Scientist: The target is a cupin domain-containing protein from Rhizobiaceae.

Target sequence: MTVFSYIKDNRSEDGWMEFDPAQNGARNIIGNFSAKSRIDFTGDNVVAGEYVQAPASAIITWPFTEHAFVLEGSVTIKDLETGKSATYGVGDGWIIKQGSETEWTVTETFRKAFFLHSA

Starting minibinder: MRRRYAISPRAARMVFSMFVPVSDEMVREVYEENREEYAEGGSSSLQEVLAEIYFELLRRKGESNPSVRRFFERVRPRQ

Modelled complex:
């Protein structure tokens, strides 16, 4: 496969796997943190796909560097090293370095496309 | 013995760590259960051995988790 397509309104429901936030660096979880991910691409030290989450918040120590963009809803991310916080809606994105600590808050159904890199 | 998976050992570890709880004890247990196979591969890299262990753990989890089973079937080596 040389092109993997992300087409709005033509998404597969196949391949979603339950995502456990506590296994993925989350602590101090508030709310019913129900999440799932679909892995669409893998390379040597990279993984990419999509992620969906119900409303919840947590403090996350990021196990991988993430480059991501919001597809649905919004998330508020507070960088705990600097104290800076922002809310990211559809079309917004970030790069979060592996090992960073953030406060991660979702108040409505949230979806992102992600690309992960592990050092 | 070598197996060629559809993903690299590092990517396999990333995916596995995201979806299946892993402990040092689980990894060691799989290693010890298959000790001769892993130890006899003089040219096998540590990464190749780790990849085989992670795929065996993924296979075991797929026995009780349909989503994990479907992912494993996409990435397992052809027989």
């Amino acid at each position: 496969m040389t092109v993997f397509s992300y087409i709005k309104d033509n998404r597969s429901e196949d391949g979603w796997m339950e995502f456990d936030p506590a296994q993925n660096g989350a602590r101090n979880i508030i709310g019913n943190f129900s999440a799932k991910s679909r892995i669409d691409f893998t390379g040597d030290n990279v993984v990419a796909g999509e992620y969906v989450q119900a409303p919840a918040s947590a403090i996350i120590t990021w196990p991988f560097t993430e480059h991501a963009f919001v597809l649905e809803g919004s998330v508020t991310i507070k960088d705990l090293e600097t104290g800076k916080s922002a809310t990211y809606g559809v079309g917004d994105g970030w790069i979060i370095k592996q090992g960073s600590e953030t406060e991660w808050t979702v108040t409505e159904t949230f979806r992102k496309a992600f690309f992960l890199h592990s050092a | 013995m070598r197996r060629r998976y559809a993903i690299s050992p590092r990517a396999a570890r990333m995916v596995f760590s995201m979806f299946v709880p892993v402990s040092d004890e689980m990894v060691r247990e799989v290693y010890e259960e298959n000790r001769e196979e892993y130890a006899e591969g003089g040219s096998s890299s540590l990464q190749e051995v780790l990849a085989e262990i992670y795929f065996e753990l993924l296979r075991r989890k797929g026995e009780s988790n349909p989503s994990v089973r479907r992912f494993f079937e996409r990435v397992r080596p052809r027989q």

Every structure and binding outcome here comes from computation, not experiment.

The first variant combines A12L and S67P. A12 has no steady target contact, while S67, in helix 4, hydrogen-bonds to the target's W16 backbone and touches its M17. What happens?

Colleague: The pair is predicted to be neutral, so the parent sequence stays. L12 makes no steady contact either. P67 loses the hydrogen bond but rests against target W16 and M17, which may compensate.

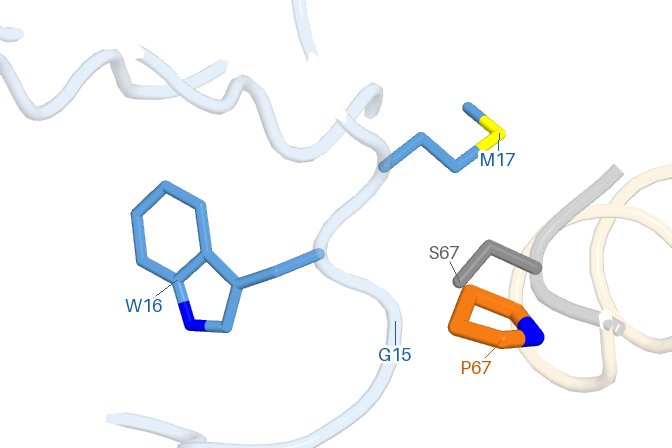
S67P near target G15, W16 and M17, with the old side chain gray, the new one orange and target residues blue. Throughout, dashed lines are the polar contacts of just the one model drawn; a bond that most other predictions lack is treated as absent in the text.

Scientist: F71, also in helix 4, lies against target M17 and I39. What about F71E?

Colleague: It is predicted to be deleterious, and no reliable binding mode emerges. A charged carboxylate probably suits those nonpolar neighbors poorly.

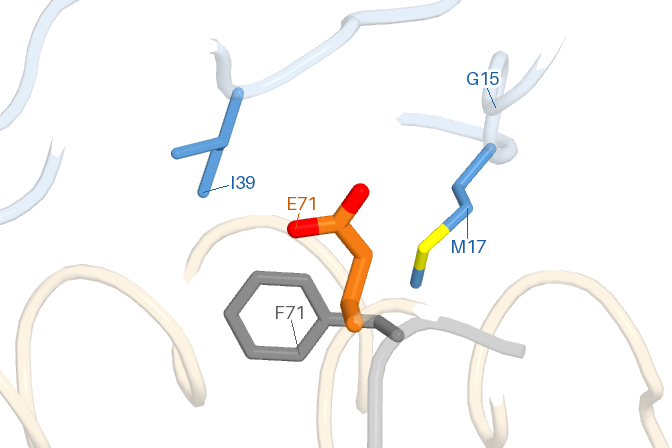
F71E with target G15, M17 and I39.

Scientist: Next are M14S, P21H and R70Y. M14, in helix 1, contacts target N45, V46, V47, F64, L116 and S118. Loop residue P21 touches target Q23, and R70 forms a salt bridge with target D14.

Colleague: These are predicted to be deleterious, with the binder's placement uncertain. Serine would leave methionine's largely hydrophobic pocket underfilled, though any of the three could be responsible.

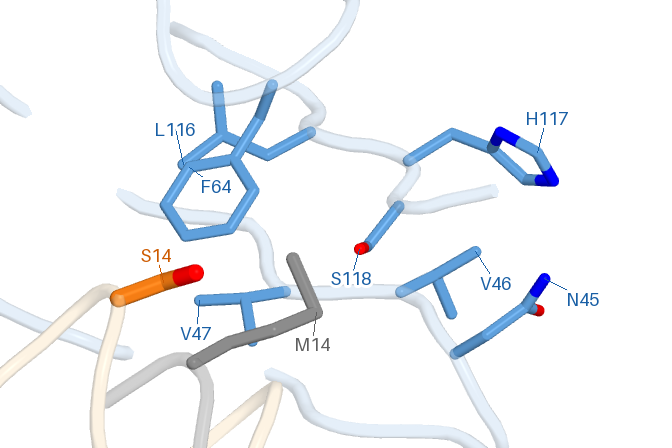
M14S overlaid on the parent's pose, with target N45, V46, V47, F64 and L116 to S118.

Scientist: And M18Y? This helix 1 methionine touches target F19, F64 and L116, and its backbone hydrogen-bonds to target N24.

Colleague: The prediction is deleterious, without a dependable pose. A rigid ring with a hydroxyl may not fit where flexible methionine does.

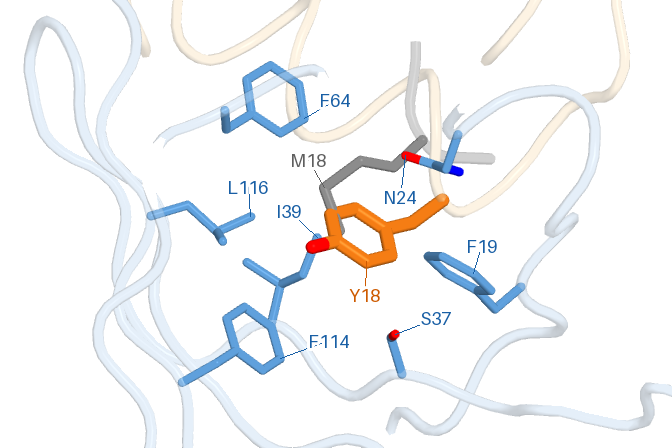
M18Y amid target residues including F19, N24, F64 and L116.

Scientist: Consider F19Y, F71L and R74Y. The binder's F19 ends helix 1 against target M17, E18, F19, S37 and I39. F71 shares M17 and I39, and R74 hydrogen-bonds to the I39 backbone.

Colleague: The set is predicted to be deleterious, and the docking is unresolved. All three disturb the area around target I39, so their effects can't be separated.

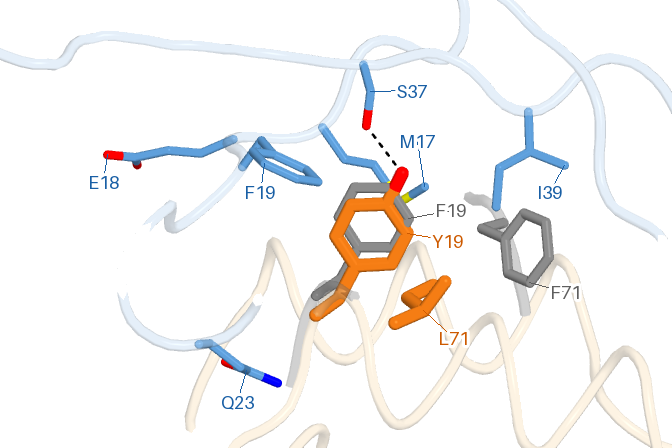
F19Y and F71L with target M17, E18, F19, Q23, S37 and I39.

Scientist: What does P9E do? P9 sits early in helix 1, with no steady target contact.

Colleague: It is predicted to be beneficial, and this variant becomes the parent sequence. E9 also stays off the target, and binder M18 loses contact with target F19, so contacts don't explain the gain. Glutamate may simply suit the start of a helix.

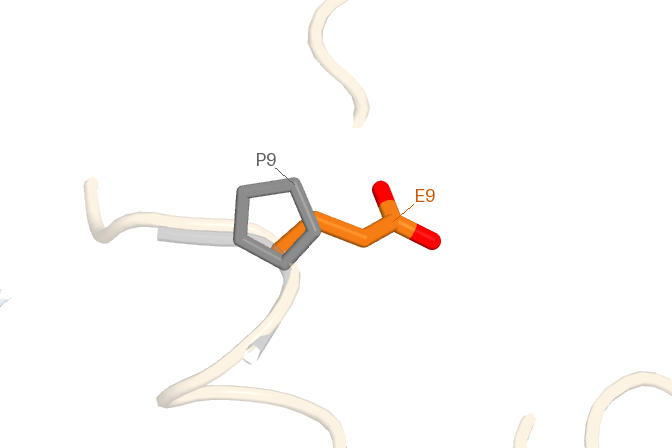
P9E, with no target residue close enough to draw.

Scientist: Nearby, A11 touches target T42 and makes a backbone hydrogen bond with target D44. How does A11Y fare?

Colleague: It is predicted to be strongly deleterious, leaving no credible pose. The helix probably lies too close to this target loop to admit a large ring.

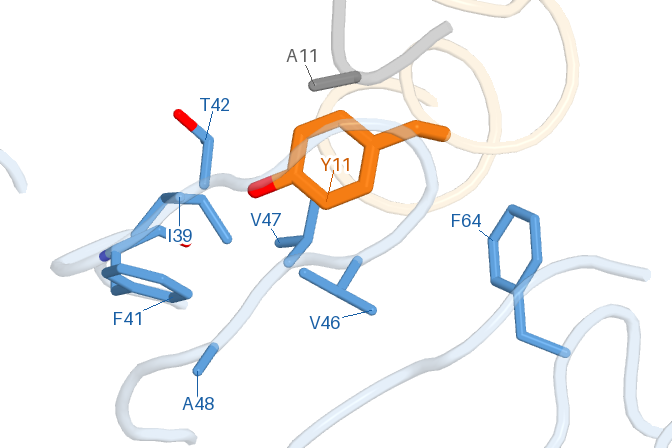
A11Y overlaid on the parent's pose, near target residues including F41, T42, V46 and V47.

Scientist: K61, in helix 3, has no steady target contact. What about K61F?

Colleague: Alone, it is predicted to be deleterious, and the binding mode becomes uncertain. The contacts offer no explanation.

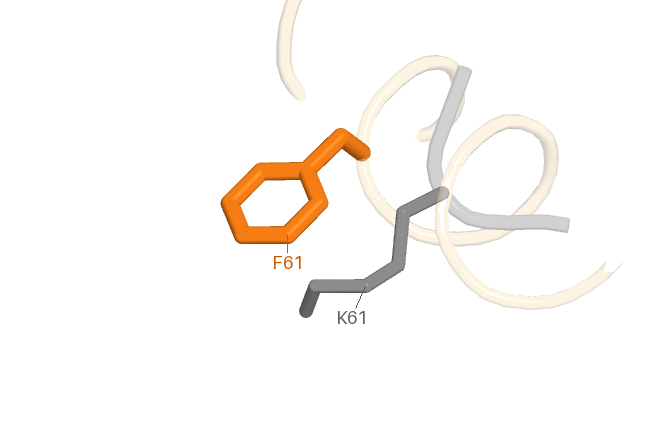
K61F overlaid on the parent's pose, with no target residue close enough to draw.

Scientist: Suppose K61F comes with R10E and F71Y. R10, in helix 1, forms a salt bridge with target D44, touches N45 and hydrogen-bonds to the S118 backbone. F71 still meets target M17 and I39.

Colleague: That combination is also predicted to be deleterious, with no trustworthy pose. Since K61F alone sets this parent back, we learn little about the other two.

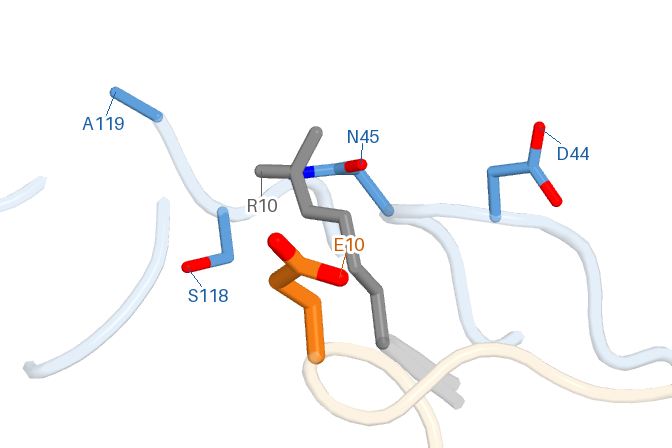
R10E with target D44, N45, S118 and A119.

Scientist: Now take M14Q, M18N and R74K. Both methionines contact target F64 and L116, and in this parent R74 forms a salt bridge with target D14.

Colleague: The predicted effect is strongly deleterious, and the binder finds no clear placement. Lysine keeps the charge, so I suspect the two polar amides facing a hydrophobic patch, though neither is isolated.

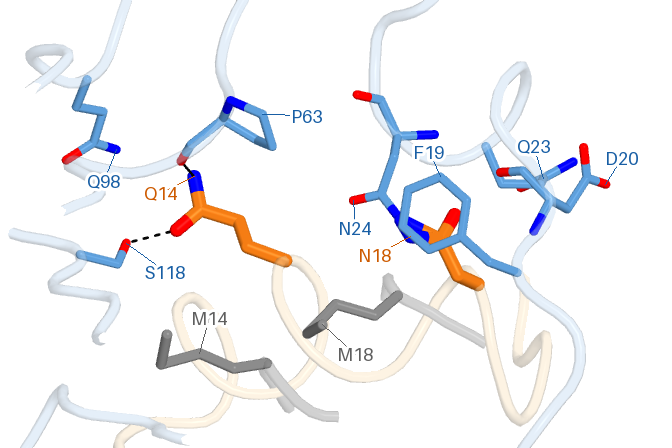
M14Q and M18N with target residues including F19, Q23, N24 and S118.

Scientist: What about F71Y with E73L? F71 lies on target M17 and I39, while E73, on the same helix, has no steady contact.

Colleague: They are predicted to be beneficial, and both enter the parent sequence. Y71 only grazes those two residues, L73 stays off the target, and binder V15 gains contact with target V47. The interface may settle a little differently, but neither mutation can take sole credit.

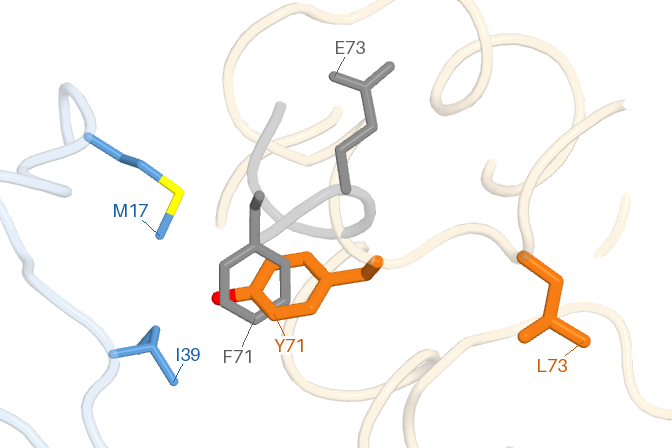
F71Y and E73L near target M17 and I39, with the previous binder overlaid on the new pose.

Scientist: Next come R10E, E63V and P77R. R10 has its salt bridge to target D44 and its contacts with N45 and S118. E63, in a loop, and P77, in helix 4, have no steady contacts.

Colleague: This set is predicted to be beneficial and is carried forward. E10 gives up the salt bridge but touches target N45 and hydrogen-bonds to S118, while V63 and R77 stay off the target. Binder Y5 gains hydrogen bonds to target T42, though S8 and A11 each lose one and M18 leaves target F64. The salt bridge seems dispensable, and replacing proline might steady helix 4.

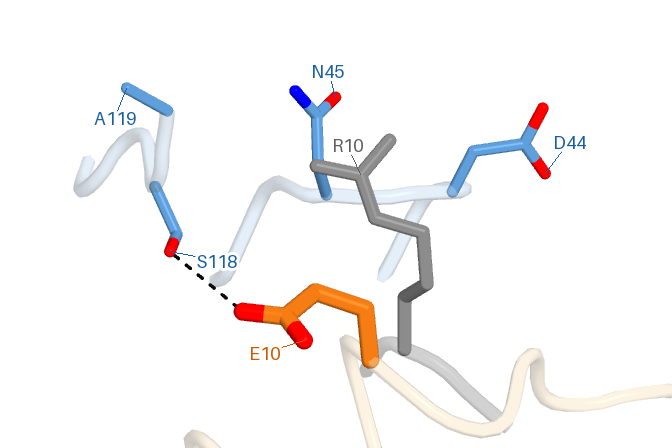
R10E beside target D44, N45, S118 and A119.

Scientist: And E52D, L58E and K61F? All lie in helix 3, without steady target contacts.

Colleague: Together they are predicted to be beneficial, giving a new parent sequence. None contacts the target, but on the same helix Q47 now hydrogen-bonds to the target's I39 backbone and L50 rests on I39, which M18 leaves. Helix 3 may sit differently. K61F was unfavorable earlier, so its effect may depend on the surrounding sequence.

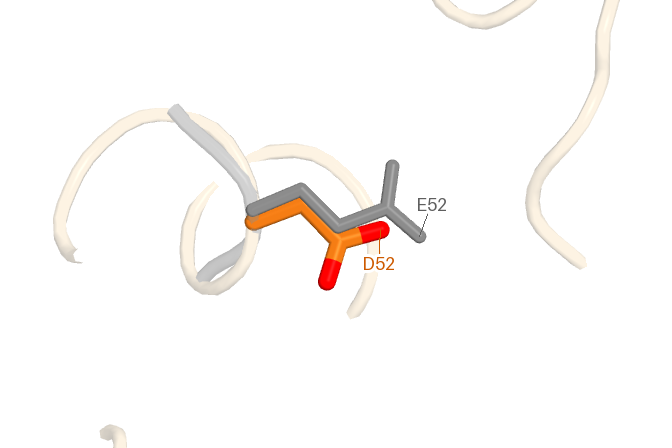
E52D, with no target residue close enough to draw.

Scientist: How about P21N, Q47M and V68I? P21 grazes target Q23, Q47 has that bond to I39, and V68, in helix 4, touches target M17.

Colleague: They are predicted to be strongly deleterious. N21 and I68 keep similar contacts, but M47 cannot make glutamine's side-chain hydrogen bond and only brushes I39. Binder L46 and L50 lose target F41 and I39, and N65 loses its bond to target E18. Loosening of helix 3 is a plausible cause.

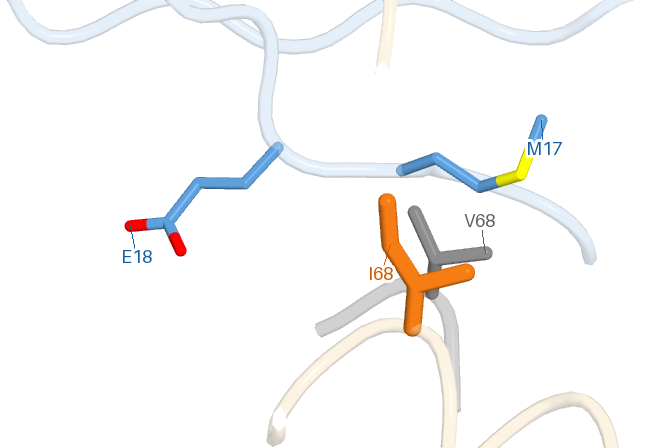
V68I with target M17 and E18.

Scientist: Then V20N and L46M? The backbone of loop residue V20 hydrogen-bonds to target Q23, and L46, in helix 3, lies on target I39, D40 and F41.

Colleague: Again the prediction is strongly deleterious. M46 keeps those contacts and adds T42, but N20 hardly reaches Q23, and both Q47 and L50 let go of target I39. Those losses seem to outweigh new bonds from binder S17 and M18 to target N24 and D20.

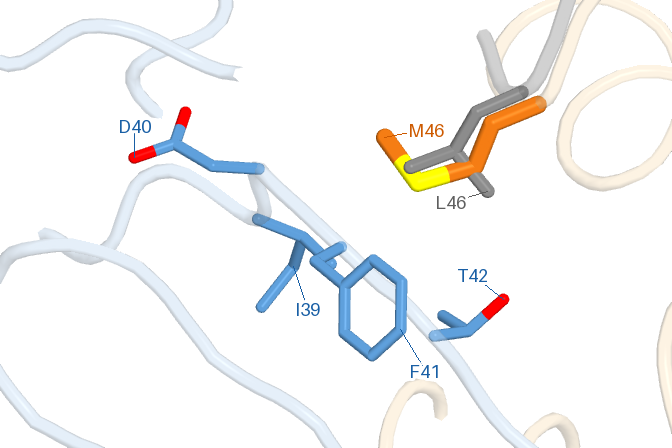
L46M with target I39, D40, F41 and T42.

Scientist: What of E10K with A11S? E10 contacts target N45 and S118, and A11 touches target T42.

Colleague: These are predicted to be neutral, so the parent stands. K10 hydrogen-bonds to the backbone of target S118 and A119, and S11 to that of G43, D44 and V46. Serine seems small enough to fit, but the cost of shedding water may cancel the extra bonds.

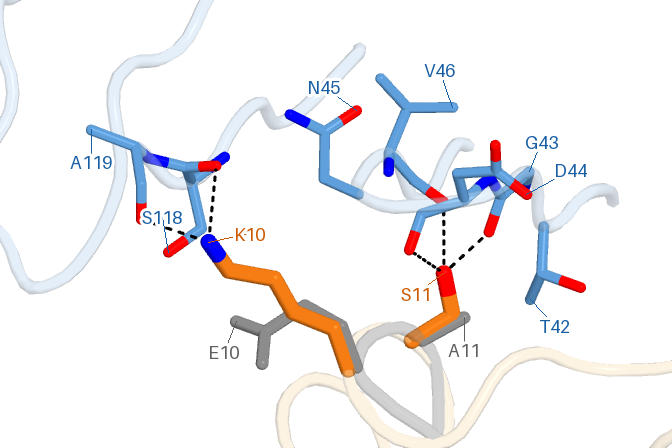
A11S and E10K with target T42 to V46, S118 and A119.

Scientist: Take F19Y with N65I. The binder's F19 lies against target M17, F19, S37 and I39, and loop residue N65 hydrogen-bonds to the target's E18 backbone.

Colleague: The pair is predicted to be strongly deleterious. The binder shifts, placing Y19 by target G31, N32 and P55, while I65 has no steady contact. The hydroxyl may be unwelcome in the original pocket, and isoleucine cannot replace asparagine's side-chain bond. Either could contribute.

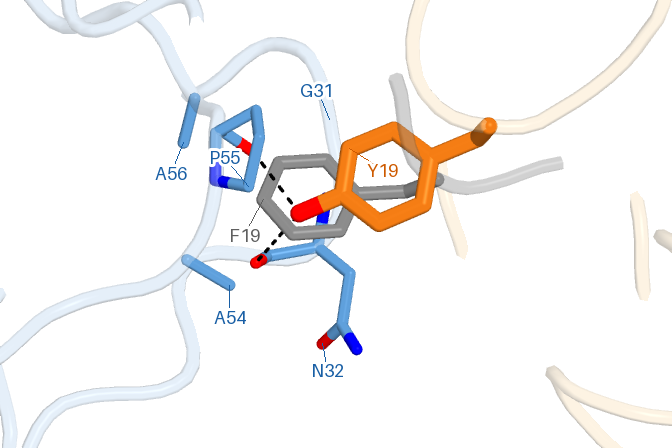
F19Y near target G31, N32, A54, P55 and A56, with the previous binder overlaid on the new pose.

Scientist: Which design is best overall?

Colleague: The parent carrying P9E, R10E, E52D, L58E, K61F, E63V, F71Y, E73L and P77R. It is predicted to be far better than the start, with a confidently modelled interface.

Final sequence: MRRRYAISEEAARMVFSMFVPVSDEMVREVYEENREEYAEGGSSSLQEVLADIYFELERRFGVSNPSVRRYFLRVRRRQ

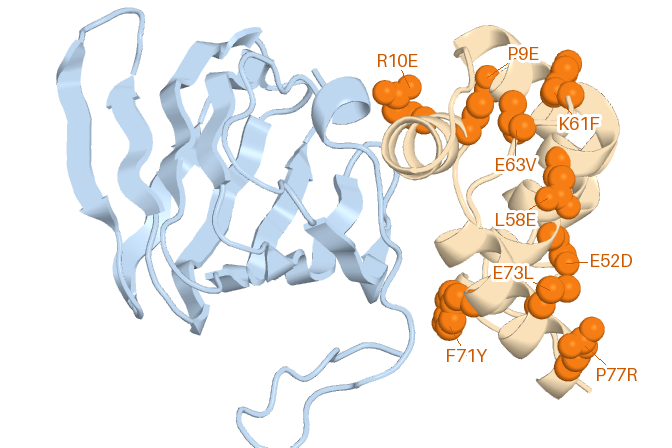
The final complex, with the target pale blue, the binder pale orange and mutated side chains as orange spheres.

Scientist: So what does this target want from a binder?

Colleague: The predictions favor a hydrophobic helix 1 face: M14 and M18 by target L116, V15 by I39 and V47, and F19 by M17 and I39. Position 11 should stay small, while position 10 appears to accept either charge.

They also favor nonpolar L46 and L50 around target I39, and V68, F72 and an aromatic residue at 71 against target M17. Polar contacts ring this core: binder Y5 with target T42, Q47 with I39, N65 and S67 with E18, R74 and R78 with D14, and the backbone of S17, M18 and V20 with Q23 and N24.

Avoid bulk at 11, tyrosine at 18 and glutamate at 71. Polar replacements at 14, 18, 19 and 20, and nonpolar ones at 47 and 65, also look unfavorable, though that evidence comes from combined mutations. Positions away from the interface deserve attention too, since most retained mutations make no steady target contact.